# Fitting an antibody to the loops of a carrier domain

A site made mostly of loops poses an awkward chemical problem. Its exposed backbone needs hydrogen-bond partners and its greasy side chains need cover, while charged groups sit close by. Here the site belongs to a carrier domain-containing protein from the Rhizobium/Agrobacterium group, and the binder is an antibody Fv. All structures and binding outcomes below are computed, not measured.

Target: MRPAEREVVFSKRALAATITGIDSDDGADDMIVGLSLGEAILFVAEEAGIGASNAHVSYGESRTLSYTDCLSVYRDFGLSLKADAKS

Starting antibody: VH: QVQLQQSGPRLVRPSQTLSLTCAISGDSVNSKTNIWSWIRQSPSRGLEWLGRTRYSDSWINYYAVSVKSRITVNPDTSRNQFTLQLNSVTPEDTALYYCARRLMIIRKGSEPAYWGQGTLVTVSS VL: QSALTQPASVSGSPGQSITISCTGTSSDDDILAFISWYQQHPDKAPKVLLYYTSMRPSGVSSRFSGSKSGNTASLTISGLQAEDQADYHCSSTVSPDVWVFGGGTKLTVL

Predicted starting complex, target first:
Amino acid sequence: MRPAEREVVFSKRALAATITGIDSDDGADDMIVGLSLGEAILFVAEEAGIGASNAHVSYGESRTLSYTDCLSVYRDFGLSLKADAKS
Amino acid sequence: QVQLQQSGPRLVRPSQTLSLTCAISGDSVNSKTNIWSWIRQSPSRGLEWLGRTRYSDSWINYYAVSVKSRITVNPDTSRNQFTLQLNSVTPEDTALYYCARRLMIIRKGSEPAYWGQGTLVTVSS
Amino acid sequence: QSALTQPASVSGSPGQSITISCTGTSSDDDILAFISWYQQHPDKAPKVLLYYTSMRPSGVSSRFSGSKSGNTASLTISGLQAEDQADYHCSSTVSPDVWVFGGGTKLTVL
Repeated sequence: MRPAEREVVFSKRALAATITGIDSDDGADDMIVGLSLGEAILFVAEEAGIGASNAHVSYGESRTLSYTDCLSVYRDFGLSLKADAKS
Repeated sequence: QVQLQQSGPRLVRPSQTLSLTCAISGDSVNSKTNIWSWIRQSPSRGLEWLGRTRYSDSWINYYAVSVKSRITVNPDTSRNQFTLQLNSVTPEDTALYYCARRLMIIRKGSEPAYWGQGTLVTVSS
Repeated sequence: QSALTQPASVSGSPGQSITISCTGTSSDDDILAFISWYQQHPDKAPKVLLYYTSMRPSGVSSRFSGSKSGNTASLTISGLQAEDQADYHCSSTVSPDVWVFGGGTKLTVL
């Protein structure tokens, strides 16, 4: 993911996001909703850990971030995302 | 299976506070996977979301702009319920009020939103 | 709330297919990011038919299907039955904290 693309993602951090592809306790596919894009990136990067390698974060009409995309944004903007995650 | 039982007065006078309770069974109000919401329905406005609370490290509340100056949603873990308070009501607040649970973690095939049966509240002199 | 526009009414005969539209009124927002559809019979609470555009909870008939194209989401009911006569609402999460509803559509089965 290019630096300019990471900045665009960060600028959209308040949009609603949906996480798919997270491993559940029983291996069932779960959908996580009710998060902002910023919160979803934090969840994938920090809380989902190793189980998030197949995770995708969908936002907007058709945009999707891979696990690696989320880590890239987190490296650049993680502290800023944490500051904004007070909802 | 979660169950939502609504209670509260059906008639409120103008300028008073409308207070409604949603009692929860089959789940905990402080579960991190739930969003607890109030919605109302009237012929003139249809369905109108009013506000919600959810628990993470603390209770996080958010309210619709149209009512944010008058509304409070209060969780109560000891009674496993959440309440709606709407201050300074007018006849335009007459509506059928619903509480609802929205899941933050949706397993395939589950019902992501569950609604209480509704409480008709009339605001009138 | 007028952020989502639905037709006020639609009608159909038993066995036909009908479609109810839900159109976002803002071109700059991702108003349709998380679209859900609710069925509401008279004097009953709304019940989820579809979420995330097209996902069906268990127990919801496969006669109900959903799609999204551009700024419009659609609910399609195939094999229309008398018990499908109800109000239908679309909703969306425009941000994690804001839940909006369309104006509702009354379906009449002739």

The prefixes H: and L: mark heavy- and light-chain residues, and unprefixed residues belong to the target. Numbering runs sequentially along each chain. Each candidate is built from, and compared with, the best design so far, called the parent sequence.

## The heavy chain along the target backbone

The first candidate changes H:Ile106 to Pro in CDR-H3. The isoleucine rests against Val33 and shares a backbone hydrogen bond with Met31. The variant is predicted to bind far less strongly than the parent sequence. No reliable bound structure emerges, plausibly because proline lacks an amide hydrogen and restricts backbone shape.

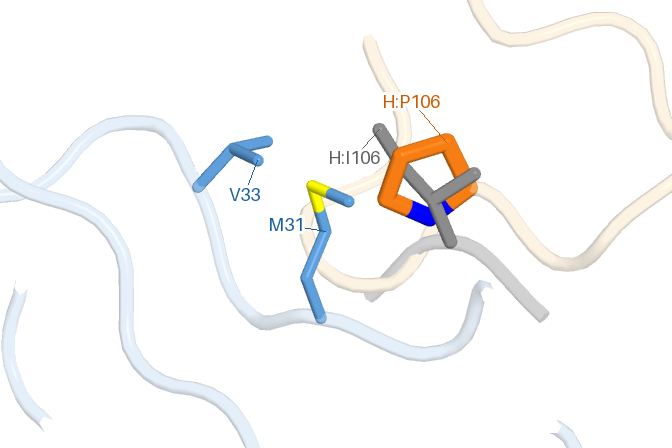
H:Ile106 to Pro beside Met31 and Val33, with the old side chain gray, the new one orange and target residues blue. Here and below, any dashes link polar atoms that lie close in one sampled model; the text follows the consensus of the predictions, so the two can differ.

Next come H:Ile60 to Lys, H:Met104 to Leu and L:Val98 to Tyr. Only the methionine has steady contacts, pairing backbones with Val33 and touching Leu35. Predicted affinity declines. The complex cannot be modelled confidently, and no single change can take the blame.

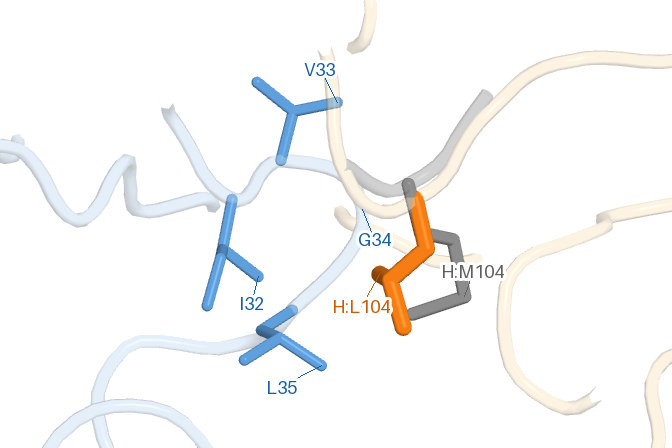
H:Met104 to Leu beside Ile32, Val33, Gly34 and Leu35.

## Around Met31 and Glu39

Changing L:Tyr52 to Ala removes a CDR-L2 ring that lies against Thr18 and Met31. Modelled binding is essentially unaltered, and the parent sequence stays. Alanine still reaches Met31, and the backbone of L:Gly70 gains a hydrogen bond to Glu61, so the ring appears dispensable.

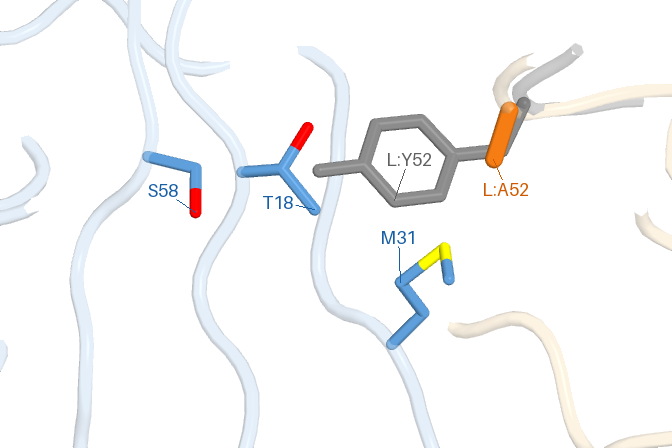
L:Tyr52 to Ala with Thr18, Met31 and Ser58.

In CDR-H2, H:Arg54 to Tyr replaces the salt-bridge partner of Glu39. The result is a predicted loss of affinity. Tyrosine hydrogen-bonds to the same glutamate, but a neutral hydroxyl is probably a poor substitute for an opposite charge.

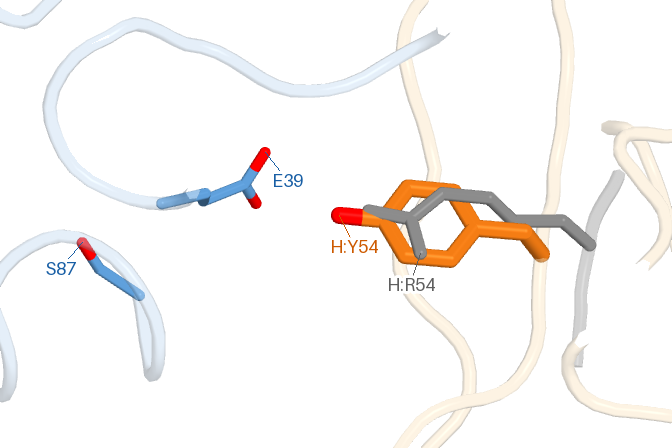
H:Arg54 to Tyr with Glu39 and Ser87.

Back in CDR-L2, L:Met55 to Arg alters a residue that only grazes Met31. This variant is predicted to bind more strongly and becomes the parent sequence. Arginine settles against Met31, although H:Ile105 loses contact with Asp30. The arginine's broad, flat end may cover the target methionine better.

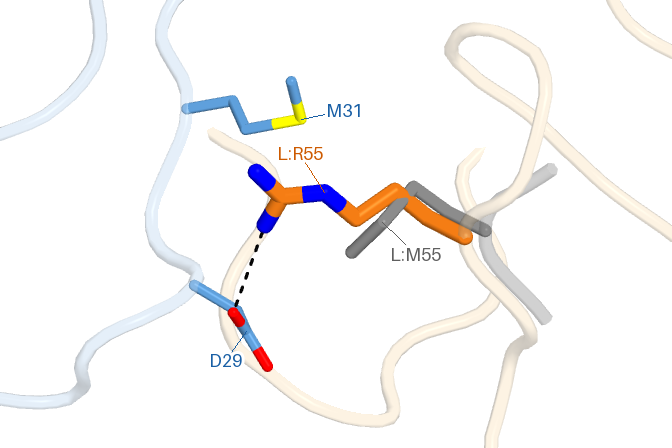
L:Met55 to Arg near Asp29 and Met31.

## CDR-L1 and the Val33 patch

One candidate combines L:Asp30 to Tyr, L:Phe34 to Met and L:Arg55 to Ser. The outgoing residues touch Gly60, Val33 and Met31, respectively. Predicted affinity declines sharply. The tyrosine meets Leu15 and the methionine Thr18, while both the serine and L:Tyr51 are left without a hold on Met31. Uncovering two hydrophobic target residues may explain the drop.

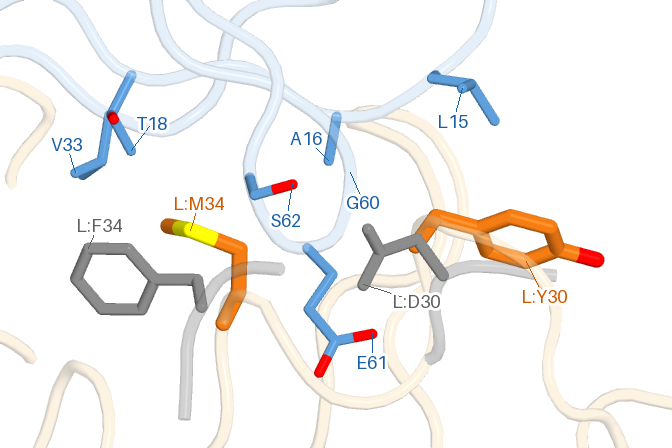
L:Phe34 to Met and L:Asp30 to Tyr among target residues including Leu15, Thr18, Val33 and Gly60.

On its own, L:Phe34 to Gly removes the ring that sits on Val33. The model reports impaired binding. Glycine makes no lasting contact, which suggests that the ring provides useful hydrophobic cover.

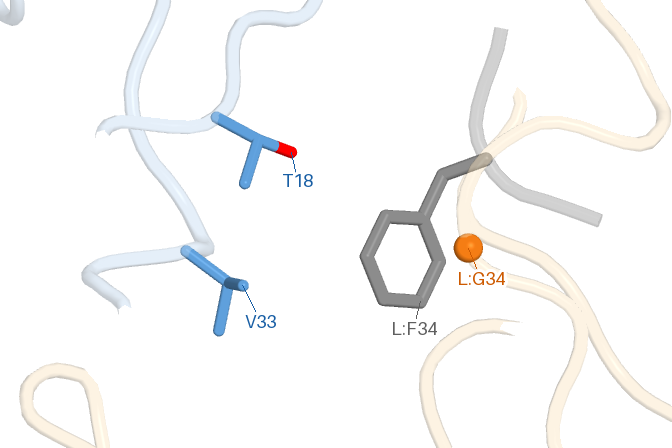
L:Phe34 to Gly with Thr18 and Val33.

The next candidate carries H:Met104 to Trp, L:Asp30 to Ser and L:Phe34 to Leu. In the parent sequence, the methionine engages Val33 and Leu35, the aspartate Gly60, and the phenylalanine Val33. A large affinity loss is predicted, with no dependable bound arrangement. Tryptophan may crowd the backbone pairing, but its effect cannot be separated from the others.

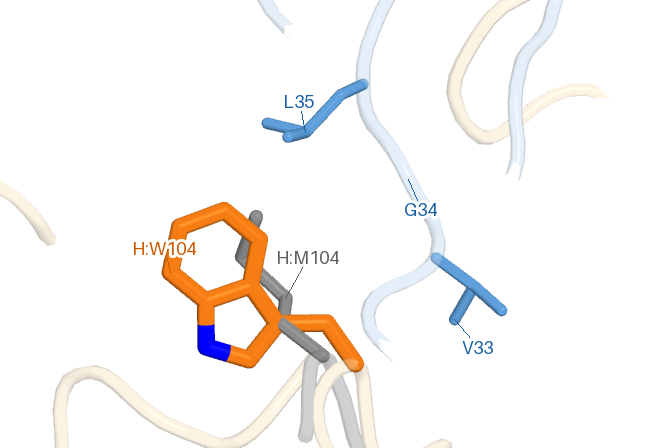
H:Met104 to Trp beside Val33, Gly34 and Leu35.

## The two CDR3 loops

In CDR-L3, L:Thr93 to Glu puts a longer, charged side chain where threonine just brushes Ala16. The variant is predicted to bind far more strongly and is carried forward.

Glutamate also hardly touches Ala16, so its own contacts do not explain the gain. Elsewhere, H:Ile35 now meets Gly34, H:Arg52 hydrogen-bonds to the Gly34 backbone, and H:Tyr62 hydrogen-bonds to Glu39. Some contacts with Thr18, Asp30 and Met31 disappear. The change may work indirectly, by adjusting how the antibody sits.

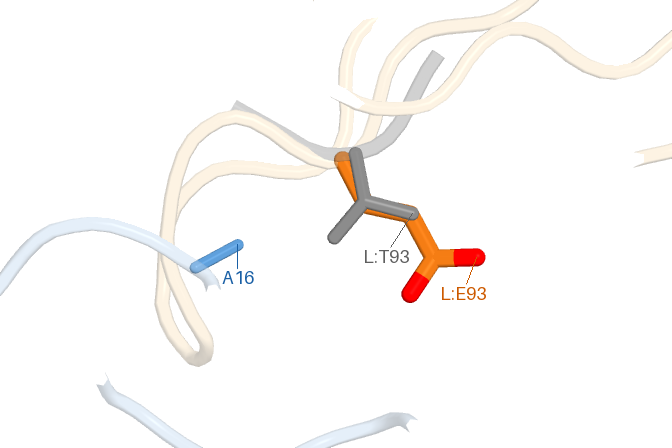
L:Thr93 to Glu beside Ala16.

H:Met104 to Leu now appears alone, with the methionine touching Ile32 and pairing backbones with Val33. Computed affinity declines. Leucine keeps both contacts and adds Leu35, but L:Asp30 loses Leu15 and a salt bridge to Arg63, and H:Asp57 approaches the like-charged Glu46. A branched side chain may shift the wider interface unfavorably.

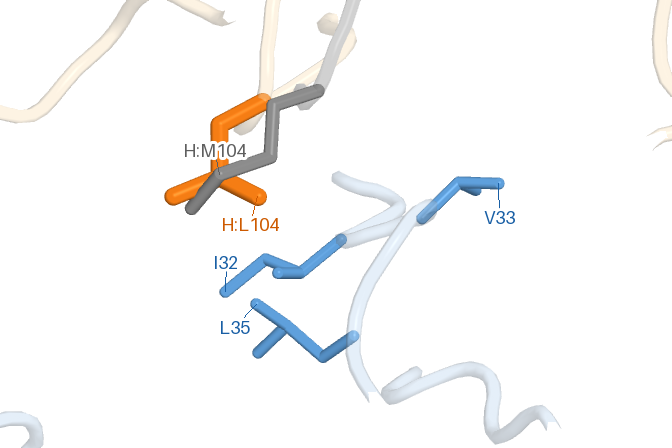
H:Met104 to Leu with Ile32, Val33 and Leu35.

Another candidate joins L:Asp29 to Glu, L:Ser95 to Thr and L:Pro96 to Ala. The aspartate forms a salt bridge with Arg63, the serine touches Leu15, and the proline lies on Ser36. Modelled binding is impaired. Threonine adds contact with Ala14 and alanine pairs with that residue's backbone, but glutamate drops the salt bridge. That loss, or a looser loop, may outweigh the additions.

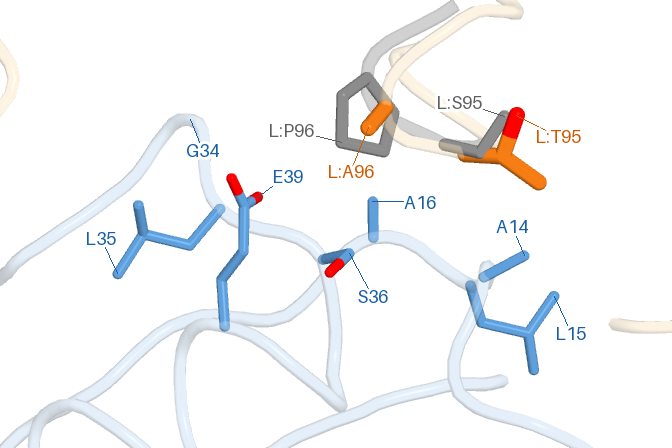
L:Pro96 to Ala and L:Ser95 to Thr near target residues including Ala14, Leu15 and Ser36.

H:Arg107 to Lys, H:Ala113 to Glu and L:Trp99 to Gln arrive together. The arginine now forms a salt bridge with Asp26, while the other two have no regular target partner. Affinity shows a predicted gain, and all three changes enter the parent sequence. Lysine merely skims Asp30, and the other new residues still lack steady contacts, though L:Glu93 now rests on Ala16. These contacts neither explain the gain well nor single out a change.

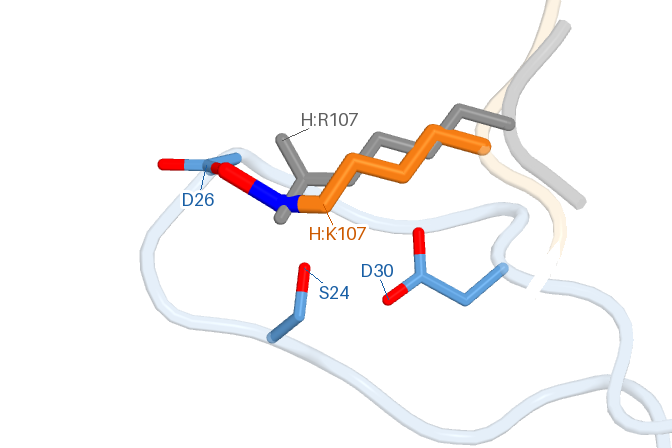
H:Arg107 to Lys with Ser24, Asp26 and Asp30.

L:Pro96 to Gly swaps the ring on Ser36 for the most flexible residue. The variant is expected to bind far less strongly. Glycine pairs backbones with Ala14, but the Ser36 contact goes, L:Glu93 and L:Val94 release Ala16, and H:Met104 leaves Ile32. Proline probably holds CDR-L3 in a shape that its neighbors depend on.

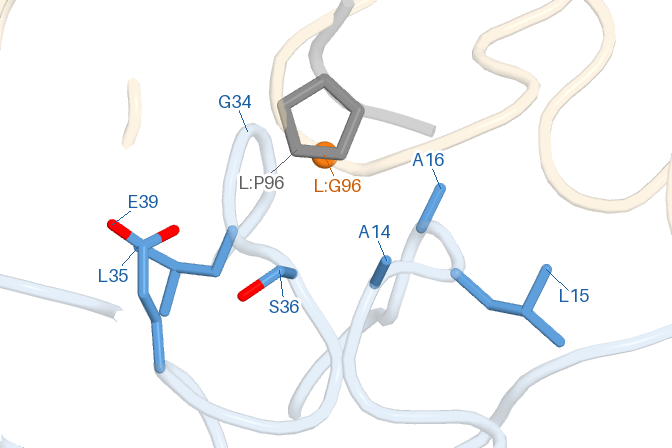
L:Pro96 to Gly near target residues including Ala14, Ala16 and Ser36.

## From Gly34 back to Met31

The next changes are H:Arg52 to Ser, L:Leu32 to Arg and L:Glu93 to Thr. The outgoing arginine hydrogen-bonds to the Gly34 backbone, the leucine has no steady partner, and the glutamate touches Ala16. Predicted affinity falls steeply. L:Arg32 gains a salt bridge to Glu61, but the Gly34 hydrogen bond disappears, as do the contacts of H:Ile35 and H:Tyr62. These all arrived with L:Glu93, so its reversal probably contributes.

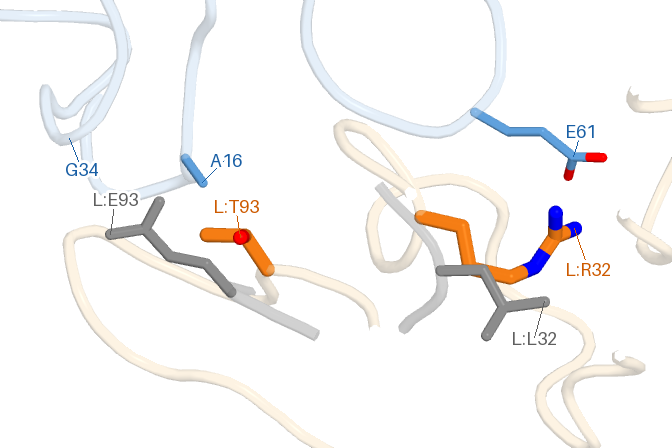
L:Glu93 to Thr and L:Leu32 to Arg with Ala16, Gly34 and Glu61.

L:Arg55 to Phe replaces the charged side chain on Met31 with an aromatic one. Modelled binding is about the same, and arginine is retained. Phenylalanine also lies against Met31, suggesting that coverage matters more here than charge.

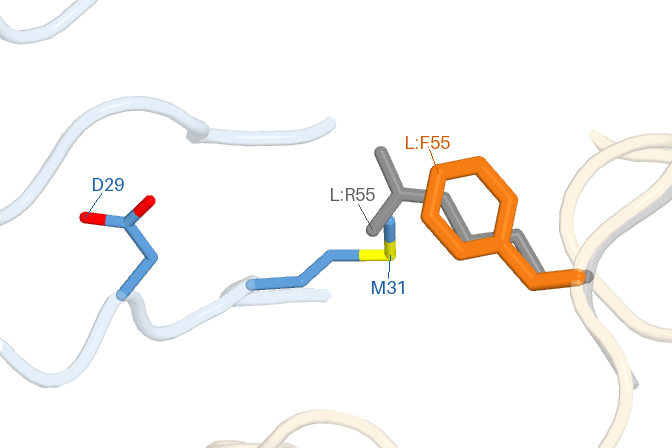
L:Arg55 to Phe near Asp29 and Met31.

## The interface as a whole

The best design carries L:Met55 to Arg, L:Thr93 to Glu, H:Arg107 to Lys, H:Ala113 to Glu and L:Trp99 to Gln. It is predicted to bind far better than the start, with a confidently modelled interface.

Final antibody: VH: QVQLQQSGPRLVRPSQTLSLTCAISGDSVNSKTNIWSWIRQSPSRGLEWLGRTRYSDSWINYYAVSVKSRITVNPDTSRNQFTLQLNSVTPEDTALYYCARRLMIIKKGSEPEYWGQGTLVTVSS VL: QSALTQPASVSGSPGQSITISCTGTSSDDDILAFISWYQQHPDKAPKVLLYYTSRRPSGVSSRFSGSKSGNTASLTISGLQAEDQADYHCSSEVSPDVQVFGGGTKLTVL

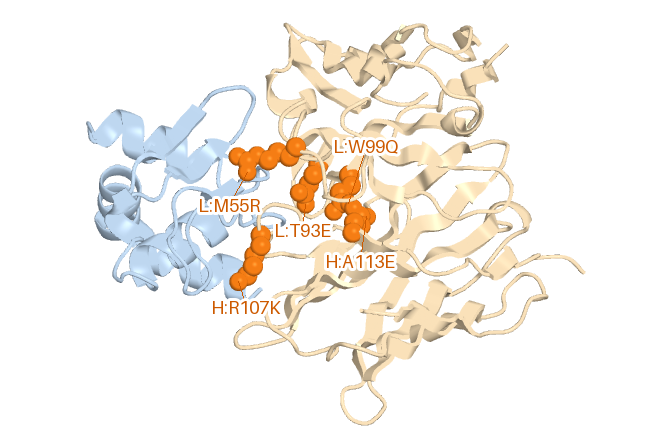
The final complex, with the target pale blue, the antibody pale orange and side chains that differ from the start as orange spheres.

The predictions favor a binder that pairs with the backbone of target Met31 and Val33 and covers the nearby hydrophobic side chains. That means isoleucine at H:106, unbranched methionine at H:104, an aromatic ring at L:34, and a broad side chain such as arginine or phenylalanine at L:55. L:52 can be small.

Around this core, they favor a positive charge at H:54 facing Glu39, a rigid proline at L:96, and glutamate at L:93, which comes with hydrogen bonds from H:Arg52 and H:Tyr62. They argue against proline at H:106, leucine at H:104, tyrosine at H:54, and glycine at L:34 or L:96. A new local contact is not enough to improve predicted binding, so each change needs to be judged across the whole interface.